Client: An aspartate on a helix, with glutamates close by, marks this site on the phage tail assembly chaperone from Nitrosomonas. What does an antibody Fv need to bind there?

Target sequence: MAFKIAKNPTFKSRVEVDTPNHKGGHDRSTFMAEFSRTTVQELEELRKVPQADVMRRKLVGWDEFNGDDNQPVEYNEDTLEALISVPEALLGLTNAFWGSVVKGREKN

Starting Fv: VH: QVQLVQSGAEVKKPGSSVKVSCKASGGNLNIVFISWVRQAPGQGLEYLGWILLITLTPKYNEKFKGRVTITADKSTSTAYMELSSLRSEDTAVYYCARTEVTLPFTLNPLDYWGQGTMVTVSS VL: DVVMTQSPLSLPVTLGQPASISCRSSQSLEYSKGGNDLYWFQQRPGQSPRRLIYKASNRDSGVPDRFSGSGSGTDFTLKISRVEAEDVGVYYCMQHRPSPYTFGQGTKLEIK

Predicted structure:
Amino acid sequence: MAFKIAKNPTFKSRVEVDTPNHKGGHDRSTFMAEFSRTTVQELEELRKVPQADVMRRKLVGWDEFNGDDNQPVEYNEDTLEALISVPEALLGLTNAFWGSVVKGREKN
Amino acid sequence: QVQLVQSGAEVKKPGSSVKVSCKASGGNLNIVFISWVRQAPGQGLEYLGWILLITLTPKYNEKFKGRVTITADKSTSTAYMELSSLRSEDTAVYYCARTEVTLPFTLNPLDYWGQGTMVTVSS
Amino acid sequence: DVVMTQSPLSLPVTLGQPASISCRSSQSLEYSKGGNDLYWFQQRPGQSPRRLIYKASNRDSGVPDRFSGSGSGTDFTLKISRVEAEDVGVYYCMQHRPSPYTFGQGTKLEIK
């Protein structure tokens, strides 16, 4: 298969969020995050900043994300800041982004 | 019952600054933003920016960046908006309003408003 | 910035008659199929704005059922089936999709 440079300015990754529950375990939820594409130079910069700032810069949308009213959650500045303020959500987003841009690397 | 209570009216001279407060009470356990909107006499509504109370992270309408500073004291649930280098066209009623995100997530923009603070800029 | 354009800007109405206010955005407010980041506010004389309609078509609690919102994408409408005296005021649409969030110019509803 020949190498192909992606023409779409974004890519999507499945995010898994594990929320601590009352029983000492976790409840899992998922949604699709949409990230803007990263150059090698930008990737090096992103490794040096807090992950909340990575998300402010790279997370540009989402799908399959429903709220407590069972309606889709709109992506905007408010909902972005709310989402990344939740520790388990920020962790899930971080794993999804880095897992996608560094796919195929050895773990650790 | 959610309440937003703002500081009193101000009369200011051009070139000075004004700082308006907004104390939120009622409602709890949700992610809360305090948004700022102004209304010049006989005119429409103009969005200035917001602050997320739990992280103290502000965001601004770029039109006002450099002149507007939004801060908060989360221990008192009070937000502040400061506008500097005042001009006569800054004469307006300044409103705060709540935006809430419930968990898991439902966005409720500008669902409760303060009573407004009249700021008059005159020579 | 997203430009929100309301029509008409002045709306004199006879009591008991219907009223209709149009709002057009310069770009789509649809964030999902059937989901639109469009909000309607009422500002009665001397009062702060009050949210009436959220996500284009949903009435807030305590809003009379004579108010309804409709539309999607770039074209939205607020309707009042039978105007009452208490409906006097200025009505604003607002988009809450890209920052900065922006309002229409307002539509002043008056009783003839």
């Amino acid at each position: 298969m020949a190498f192909k440079i992606a023409k779409n300015p974004t890519f999507k990754s499945r995010v898994e969020v594990d929320t601590p529950n009352h029983k000492g375990g976790h409840d899992r939820s998922t949604f699709m995050a949409e990230f803007s594409r990263t150059t090698v130079q930008e990737l090096e910069e992103l490794r040096k900043v807090p992950q909340a700032d990575v998300m402010r810069r790279k997370l540009v949308g989402w799908d399959e994300f429903n709220g407590d009213d069972n309606q889709p959650v709109e992506y905007n500045e408010d909902t972005l800041e709310a989402l990344i303020s939740v520790p388990e959500a920020l962790l899930g987003l971080t794993n999804a982004f880095w897992g996608s841009v560094v796919k195929g690397r050895e773990k650790n | 019952q959610v309440q937003l209570v703002q500081s009193g009216a101000e009369v200011k001279k051009p070139g000075s600054s004004v700082k308006v407060s907004c104390k939120a009470s009622g409602g709890n356990l949700n992610i809360v933003f305090i948004s700022w909107v102004r209304q010049a006499p006989g005119q429409g509504l103009e969005y200035l920016g917001w602050i997320l109370l739990i992280t103290l992270t502000p965001k601004y309408n770029e039109k006002f960046k450099g002149r507007v500073t939004i801060t908060a004291d989360k221990s008192t649930s009070t937000a502040y908006m400061e506008l500097s280098s005042l001009r006569s066209e800054d004469t307006a009623v300044y409103y705060c309003a709540r935006t809430e995100v419930t968990l898991p997530f439902t966005l409720n923009p500008l669902d409760y408003w303060g009573q407004g603070t009249m700021v008059t800029v005159s020579s | 910035d997203v430009v929100m354009t309301q029509s008409p800007l002045s709306l004199p109405v006879t009591l008991g008659q219907p009223a209709s206010i149009s709002c057009r955005s310069s770009q789509s407010l649809e964030y999902s199929k059937g989901g639109n980041d469009l909000y309607w506010f009422q500002q009665r004389p001397g009062q702060s704005p009050r949210r009436l309609i959220y996500k284009a078509s949903n009435r807030d609690s305590g809003v009379p059922d004579r108010f309804s919102g409709s539309g999607s994408g770039t074209d939205f409408t607020l309707k009042i089936s039978r105007v009452e005296a208490e409906d006097v005021g200025v009505y604003y649409c607002m988009q809450h999709r890209p920052s900065p969030y922006t309002f229409g110019q307002g539509t002043k509803l008056e009783i003839k």

Consultant: All structures and binding outcomes here are predictions, with no affinity measurements behind them. Numbering runs sequentially along each chain, and each trial is compared with the parent sequence, the best design so far.

Client: What do heavy-chain Phe105Lys and light-chain Tyr101His do?

Consultant: Predicted affinity decreases sharply, and no reliable complex emerges. Heavy-chain Phe105 normally nestles among target Phe65, Val73, Ala82 and Leu83, while light-chain Tyr101 hydrogen-bonds to target Asp78. A charge in that hydrophobic patch is probably costly, though this trial cannot separate the substitutions.

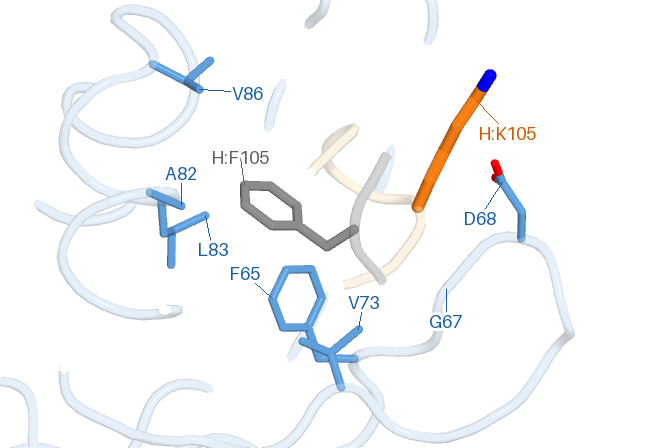
Heavy-chain Phe105Lys near target Phe65, Val73, Ala82 and Leu83, with the old side chain gray, the new one orange and target residues blue. Each close-up shows one of several predicted models, with close polar atoms joined by dashes; a bond that most other predictions lack is treated as absent in the text.

Client: And light-chain Asp37Val with Ser99Phe?

Consultant: Computed binding holds steady. Valine removes a negative charge beside target Glu74, while phenylalanine trades a hydrogen bond to target Glu77 for packing. Gains and losses may cancel, and the parent sequence stays.

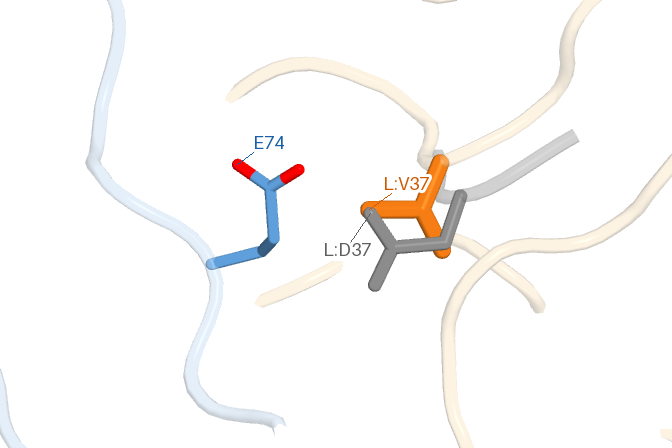
Light-chain Asp37Val beside target Glu74.

Client: What about heavy-chain Trp50His and Val101Ile with light-chain Tyr31His?

Consultant: Computed binding goes down steeply, leaving no dependable pose. The original tryptophan covers target Glu77, Asp78 and Glu81, the valine touches Ala82, and the tyrosine lies along Pro72 to Glu74. Smaller histidine rings may cover too little.

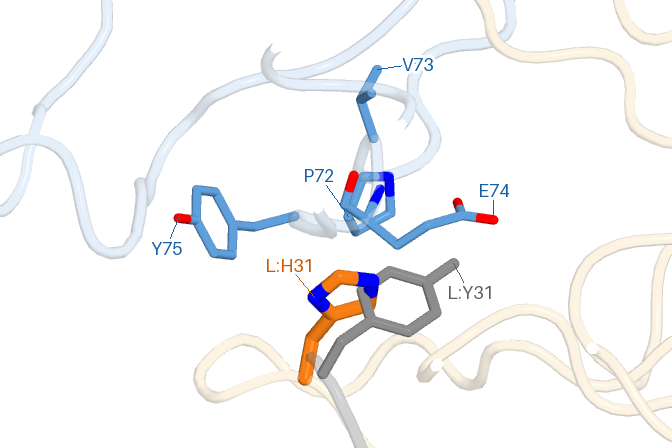
Light-chain Tyr31His near target Pro72, Val73 and Glu74.

Client: Heavy-chain Lys59Glu with light-chain Arg97Asn?

Consultant: Predicted affinity decreases greatly, and the Fv cannot be placed with confidence. The lysine lies near target Arg56 but against Glu77 and Glu81, which plausibly repel a glutamate. The arginine only grazes target Tyr75 and Asn76.

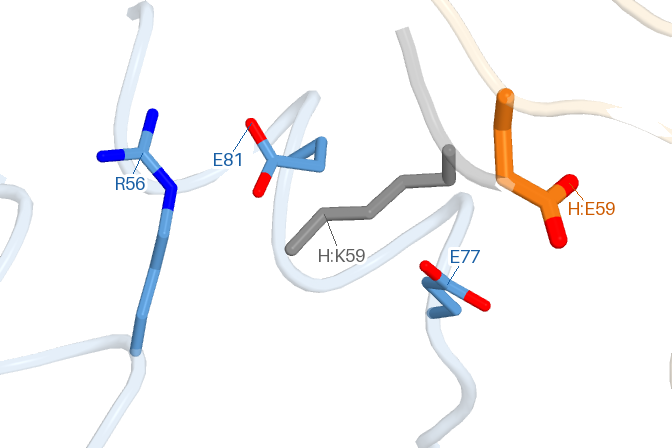
Heavy-chain Lys59Glu among target Arg56, Glu77 and Glu81.

Client: How do heavy-chain Trp50Leu and Leu107Ile fare with light-chain Ser32Gly?

Consultant: Computed binding goes far down, with no trustworthy pose. Leucine cannot supply tryptophan's hydrogen bond to target Asp78, isoleucine may fit differently against Glu74 and Thr79, and glycine has no side chain for Pro72. Any could contribute.

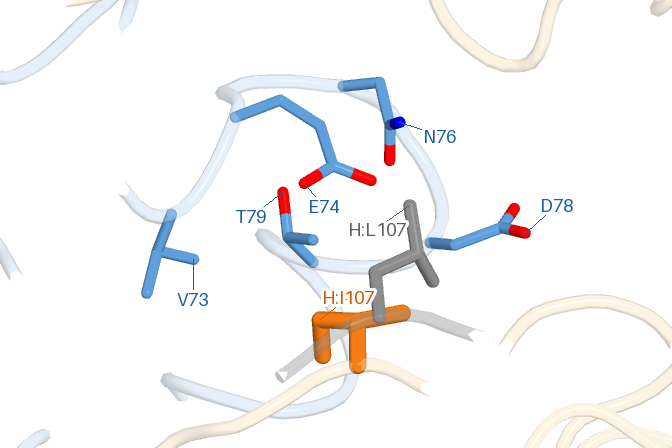
Heavy-chain Leu107Ile near target Glu74 and Thr79.

Client: Heavy-chain Ile54Lys with light-chain Ser32Tyr?

Consultant: Predicted affinity increases, and both join the parent sequence. Where isoleucine only brushes target Ser85, lysine rests against it and hydrogen-bonds to its backbone. Tyrosine keeps the contact with target Pro72 and bonds to Gln71. Longer reach may help at either position.

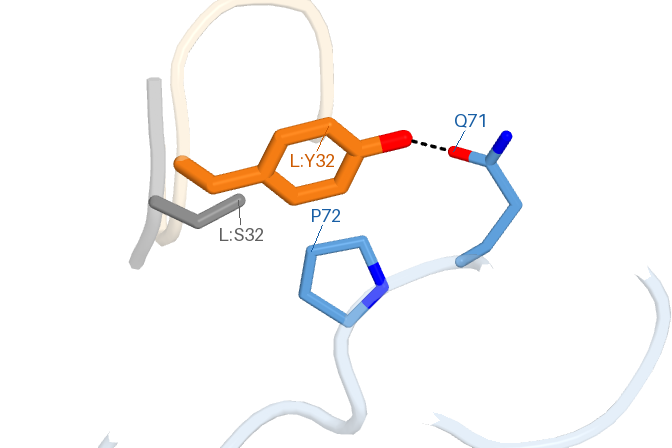
Light-chain Ser32Tyr beside target Gln71 and Pro72.

Client: What follows from heavy-chain Ile31Phe and light-chain Asp37Leu?

Consultant: Computed binding goes down. Phenylalanine reaches target Val86 as well as Ala82, and leucine still touches Glu74. However, target Glu74 loses its salt bridge to light-chain Lys55 and its contact with heavy-chain Leu107, perhaps outweighing the added packing.

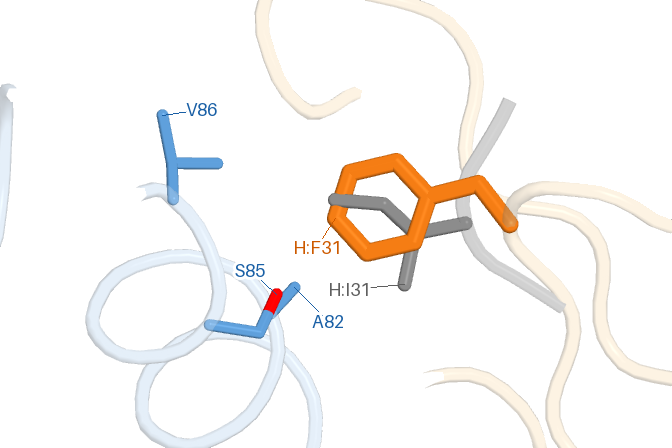
Heavy-chain Ile31Phe near target Ala82, Ser85 and Val86.

Client: Light-chain Tyr31Ile, Ser99Asn and Tyr101His together?

Consultant: Predicted affinity is about unchanged. Isoleucine keeps target Pro72 and Glu74 but loses Val73, asparagine bonds to Asp78 instead of Glu77, and histidine preserves a bond to Asp78. Tolerance of this histidine suggests that heavy-chain Phe105Lys drives the first trial's loss.

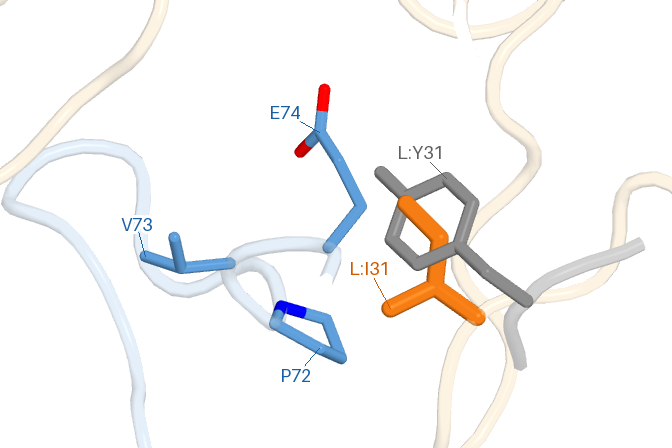
Light-chain Tyr31Ile beside target Pro72, Val73 and Glu74.

Client: And heavy-chain Phe33Lys with Leu107His?

Consultant: Predicted affinity decreases drastically, and the docking becomes uncertain. In the parent sequence, the phenylalanine lies across target Asp78, Glu81 and Ala82, and the leucine meets Glu74 and Thr79. Even this acidic surface seems to need nonpolar packing.

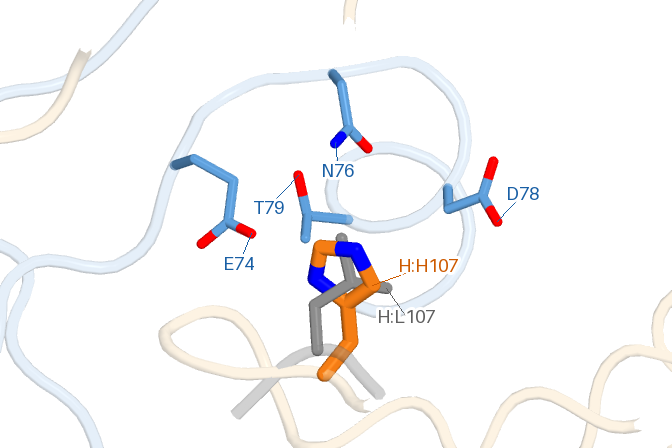
Heavy-chain Leu107His, overlaid on the parent sequence's pose, near target Glu74 and Thr79.

Client: Light-chain Gly35Leu with Ser99Phe?

Consultant: Computed binding goes up, so both carry forward. Leucine reaches target Pro72, where glycine has no steady contact, and phenylalanine replaces a hydrogen bond to Glu77 with packing. Heavy-chain Thr57 gains a bond to target Glu81, and heavy-chain Lys59 a salt bridge to Glu77. The earlier neutral trial containing Ser99Phe hints that leucine matters, without isolating it.

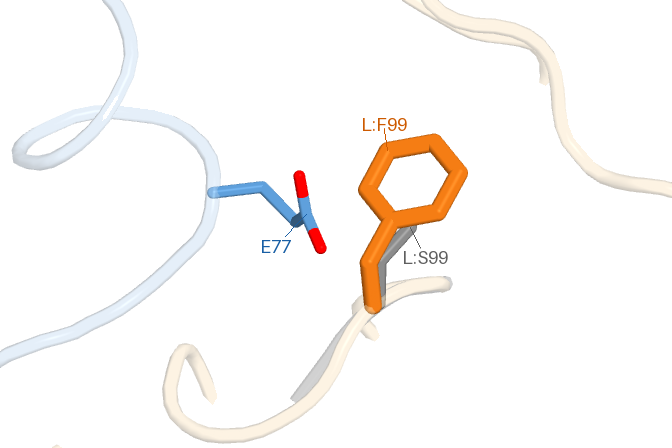
Light-chain Ser99Phe beside target Glu77.

Client: What about heavy-chain Leu52His and light-chain Asp37His?

Consultant: There is a large decrease in predicted affinity. The histidines keep the old packing and add hydrogen bonds to target Ser85 and Glu74, respectively. Yet heavy-chain Lys54 loses Ser85 and light-chain Lys55 loses its bridge to Glu74, so the new bonds may displace better ones.

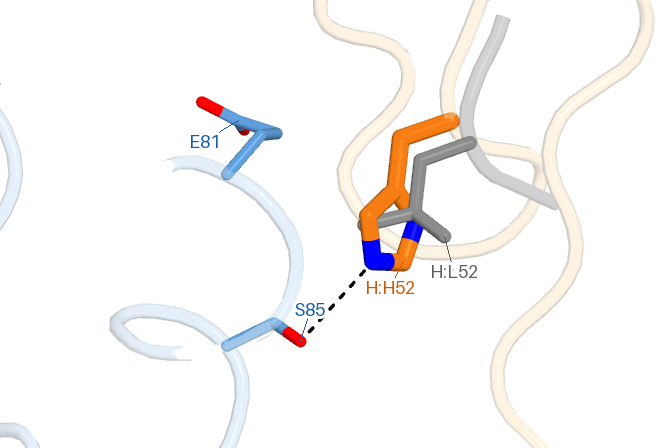
Heavy-chain Leu52His near target Glu81 and Ser85.

Client: Heavy-chain Trp50Arg with Lys59Tyr?

Consultant: Computed binding stays roughly level. Arginine gives up tryptophan's packing but forms a salt bridge with target Asp78 and bonds to the Glu77 backbone. Tyrosine touches Glu77 without lysine's salt bridge. One ion pair may compensate for the other.

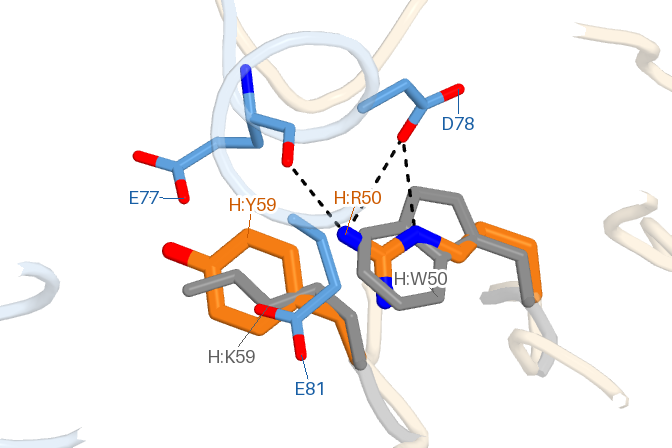
Heavy-chain Trp50Arg and Lys59Tyr near target Glu77, Asp78 and Glu81.

Client: How does heavy-chain Pro104Gly do with light-chain Tyr32Ser and Pro98Gln?

Consultant: Predicted affinity increases, and all three enter the parent sequence. Glycine replaces proline's packing against target Asp68 with a bond between backbones, plausibly helped by its flexibility and free amide hydrogen. The restored serine still touches target Pro72, while glutamine, like the proline it replaces, makes no lasting contact. Their separate contributions are unresolved.

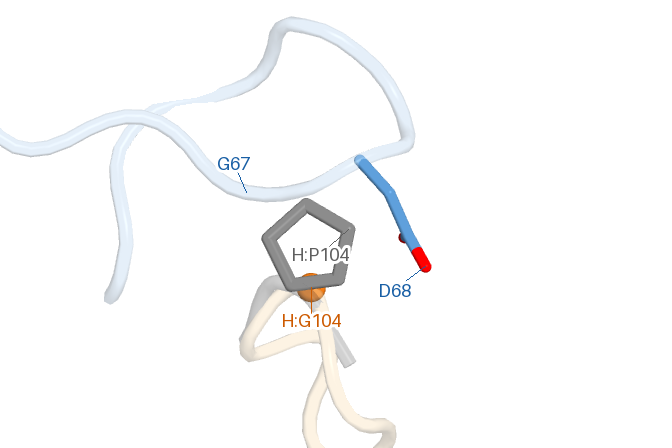
Heavy-chain Pro104Gly beside target Gly67 and Asp68.

Client: Heavy-chain Phe33Trp with Gly104Gln?

Consultant: Computed binding goes down sharply. The larger ring keeps target Asp78 and Ala82 but loses Glu81, and glutamine touches Asp68 without the backbone bond. Light-chain His96 also loses its bond to target Asp78, suggesting that extra bulk disturbs the fit.

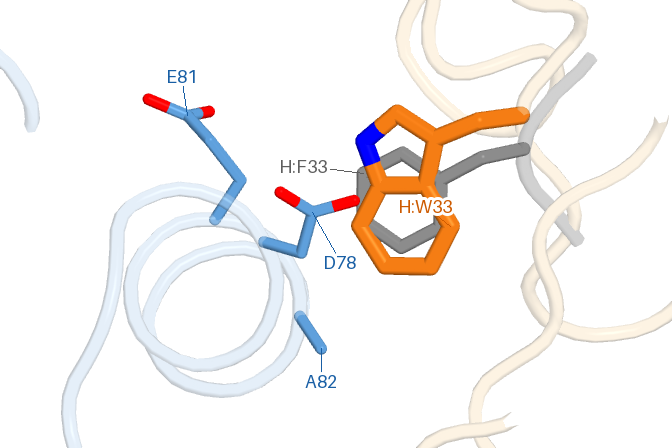
Heavy-chain Phe33Trp near target Asp78, Glu81 and Ala82.

Client: And heavy-chain Val32Ile and Glu100Asp with light-chain Asp37Ser?

Consultant: Predicted affinity hardly moves. Neither heavy-chain position steadily contacts the target, before or after. Serine swaps a like-charge contact with target Glu74 for a hydrogen bond, perhaps offsetting the salt bridge that light-chain Lys55 loses there. That lysine also gains a bridge to target Asp69.

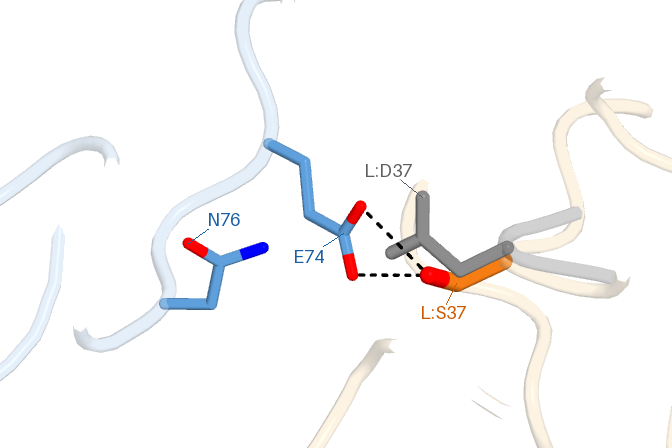
Light-chain Asp37Ser near target Glu74 and Asn76.

Client: Light-chain Leu35Ile with Asp37Tyr?

Consultant: Computed binding goes down. Isoleucine only skims target Pro72, where leucine sits against it. Tyrosine bonds to the Pro72 backbone and touches Glu74, but light-chain Lys55 loses its Glu74 bridge. Looser packing or crowding could be responsible.

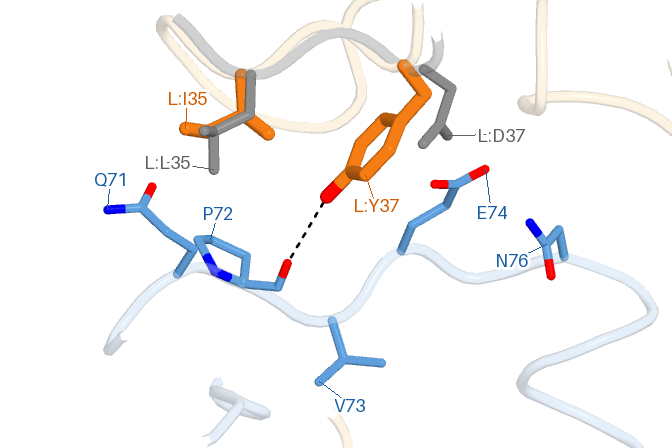
Light-chain Asp37Tyr and Leu35Ile near target Gln71, Pro72 and Glu74.

Client: Heavy-chain Lys54Tyr with light-chain Tyr31Lys?

Consultant: Predicted affinity decreases steeply. The new tyrosine scarcely reaches target Ser85, losing the backbone bond, and the new lysine leaves target Glu74 for the Trp62 backbone. Light-chain His96 loses its bond to target Asp78 too, so the disturbance seems to spread.

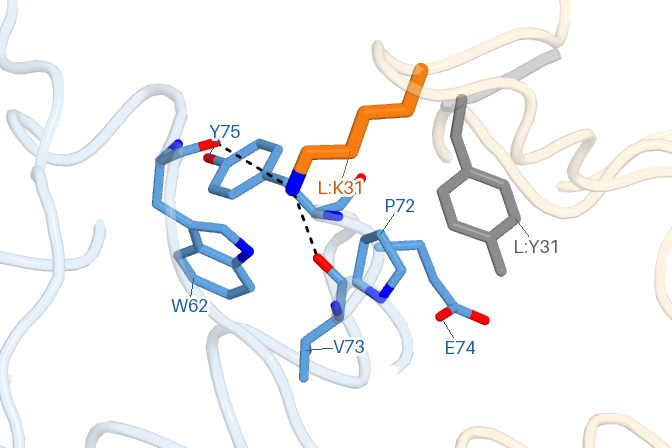
Light-chain Tyr31Lys near target Trp62, Pro72 and Glu74.

Client: Which design ranks highest overall?

Consultant: The one carrying heavy-chain Ile54Lys and Pro104Gly with light-chain Gly35Leu, Pro98Gln and Ser99Phe. Its predicted affinity is far above the starting Fv's, and its interface is modelled with confidence.

Final Fv: VH: QVQLVQSGAEVKKPGSSVKVSCKASGGNLNIVFISWVRQAPGQGLEYLGWILLKTLTPKYNEKFKGRVTITADKSTSTAYMELSSLRSEDTAVYYCARTEVTLGFTLNPLDYWGQGTMVTVSS VL: DVVMTQSPLSLPVTLGQPASISCRSSQSLEYSKGLNDLYWFQQRPGQSPRRLIYKASNRDSGVPDRFSGSGSGTDFTLKISRVEAEDVGVYYCMQHRQFPYTFGQGTKLEIK

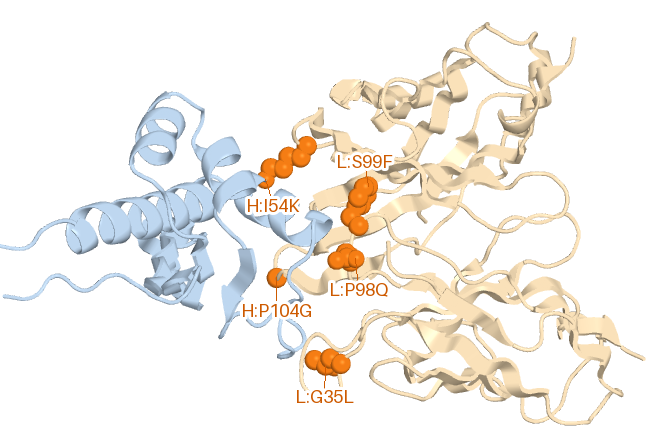
The final complex, with the target pale blue, the binder pale orange and side chains that differ from the start as orange spheres.

Client: So what does this target want from a binder?

Consultant: The predictions favor nonpolar packing combined with hydrogen-bond donors around target Asp78. Heavy-chain Phe105 fills the hydrophobic patch, with heavy-chain Phe33, Leu52 and Leu107 along the helix. Heavy-chain Trp50 and light-chain His96 and Tyr101 bond to Asp78, and the tolerated replacements there keep a polar link to it.

Around that core, they favor lysines at heavy-chain 54 and 59 and light-chain 55, facing target Ser85, Glu77 and Glu74. They also favor heavy-chain Gly104 beside target Asp68, light-chain Leu35 on Pro72 and light-chain Phe99 on Glu77.

They disfavor charge at heavy-chain 105, an acid at heavy-chain 59, lysine or tryptophan at heavy-chain 33, histidine or leucine at heavy-chain 50, and bulky residues at light-chain 37. Because the substitutions come in groups, each of these preferences is an inference.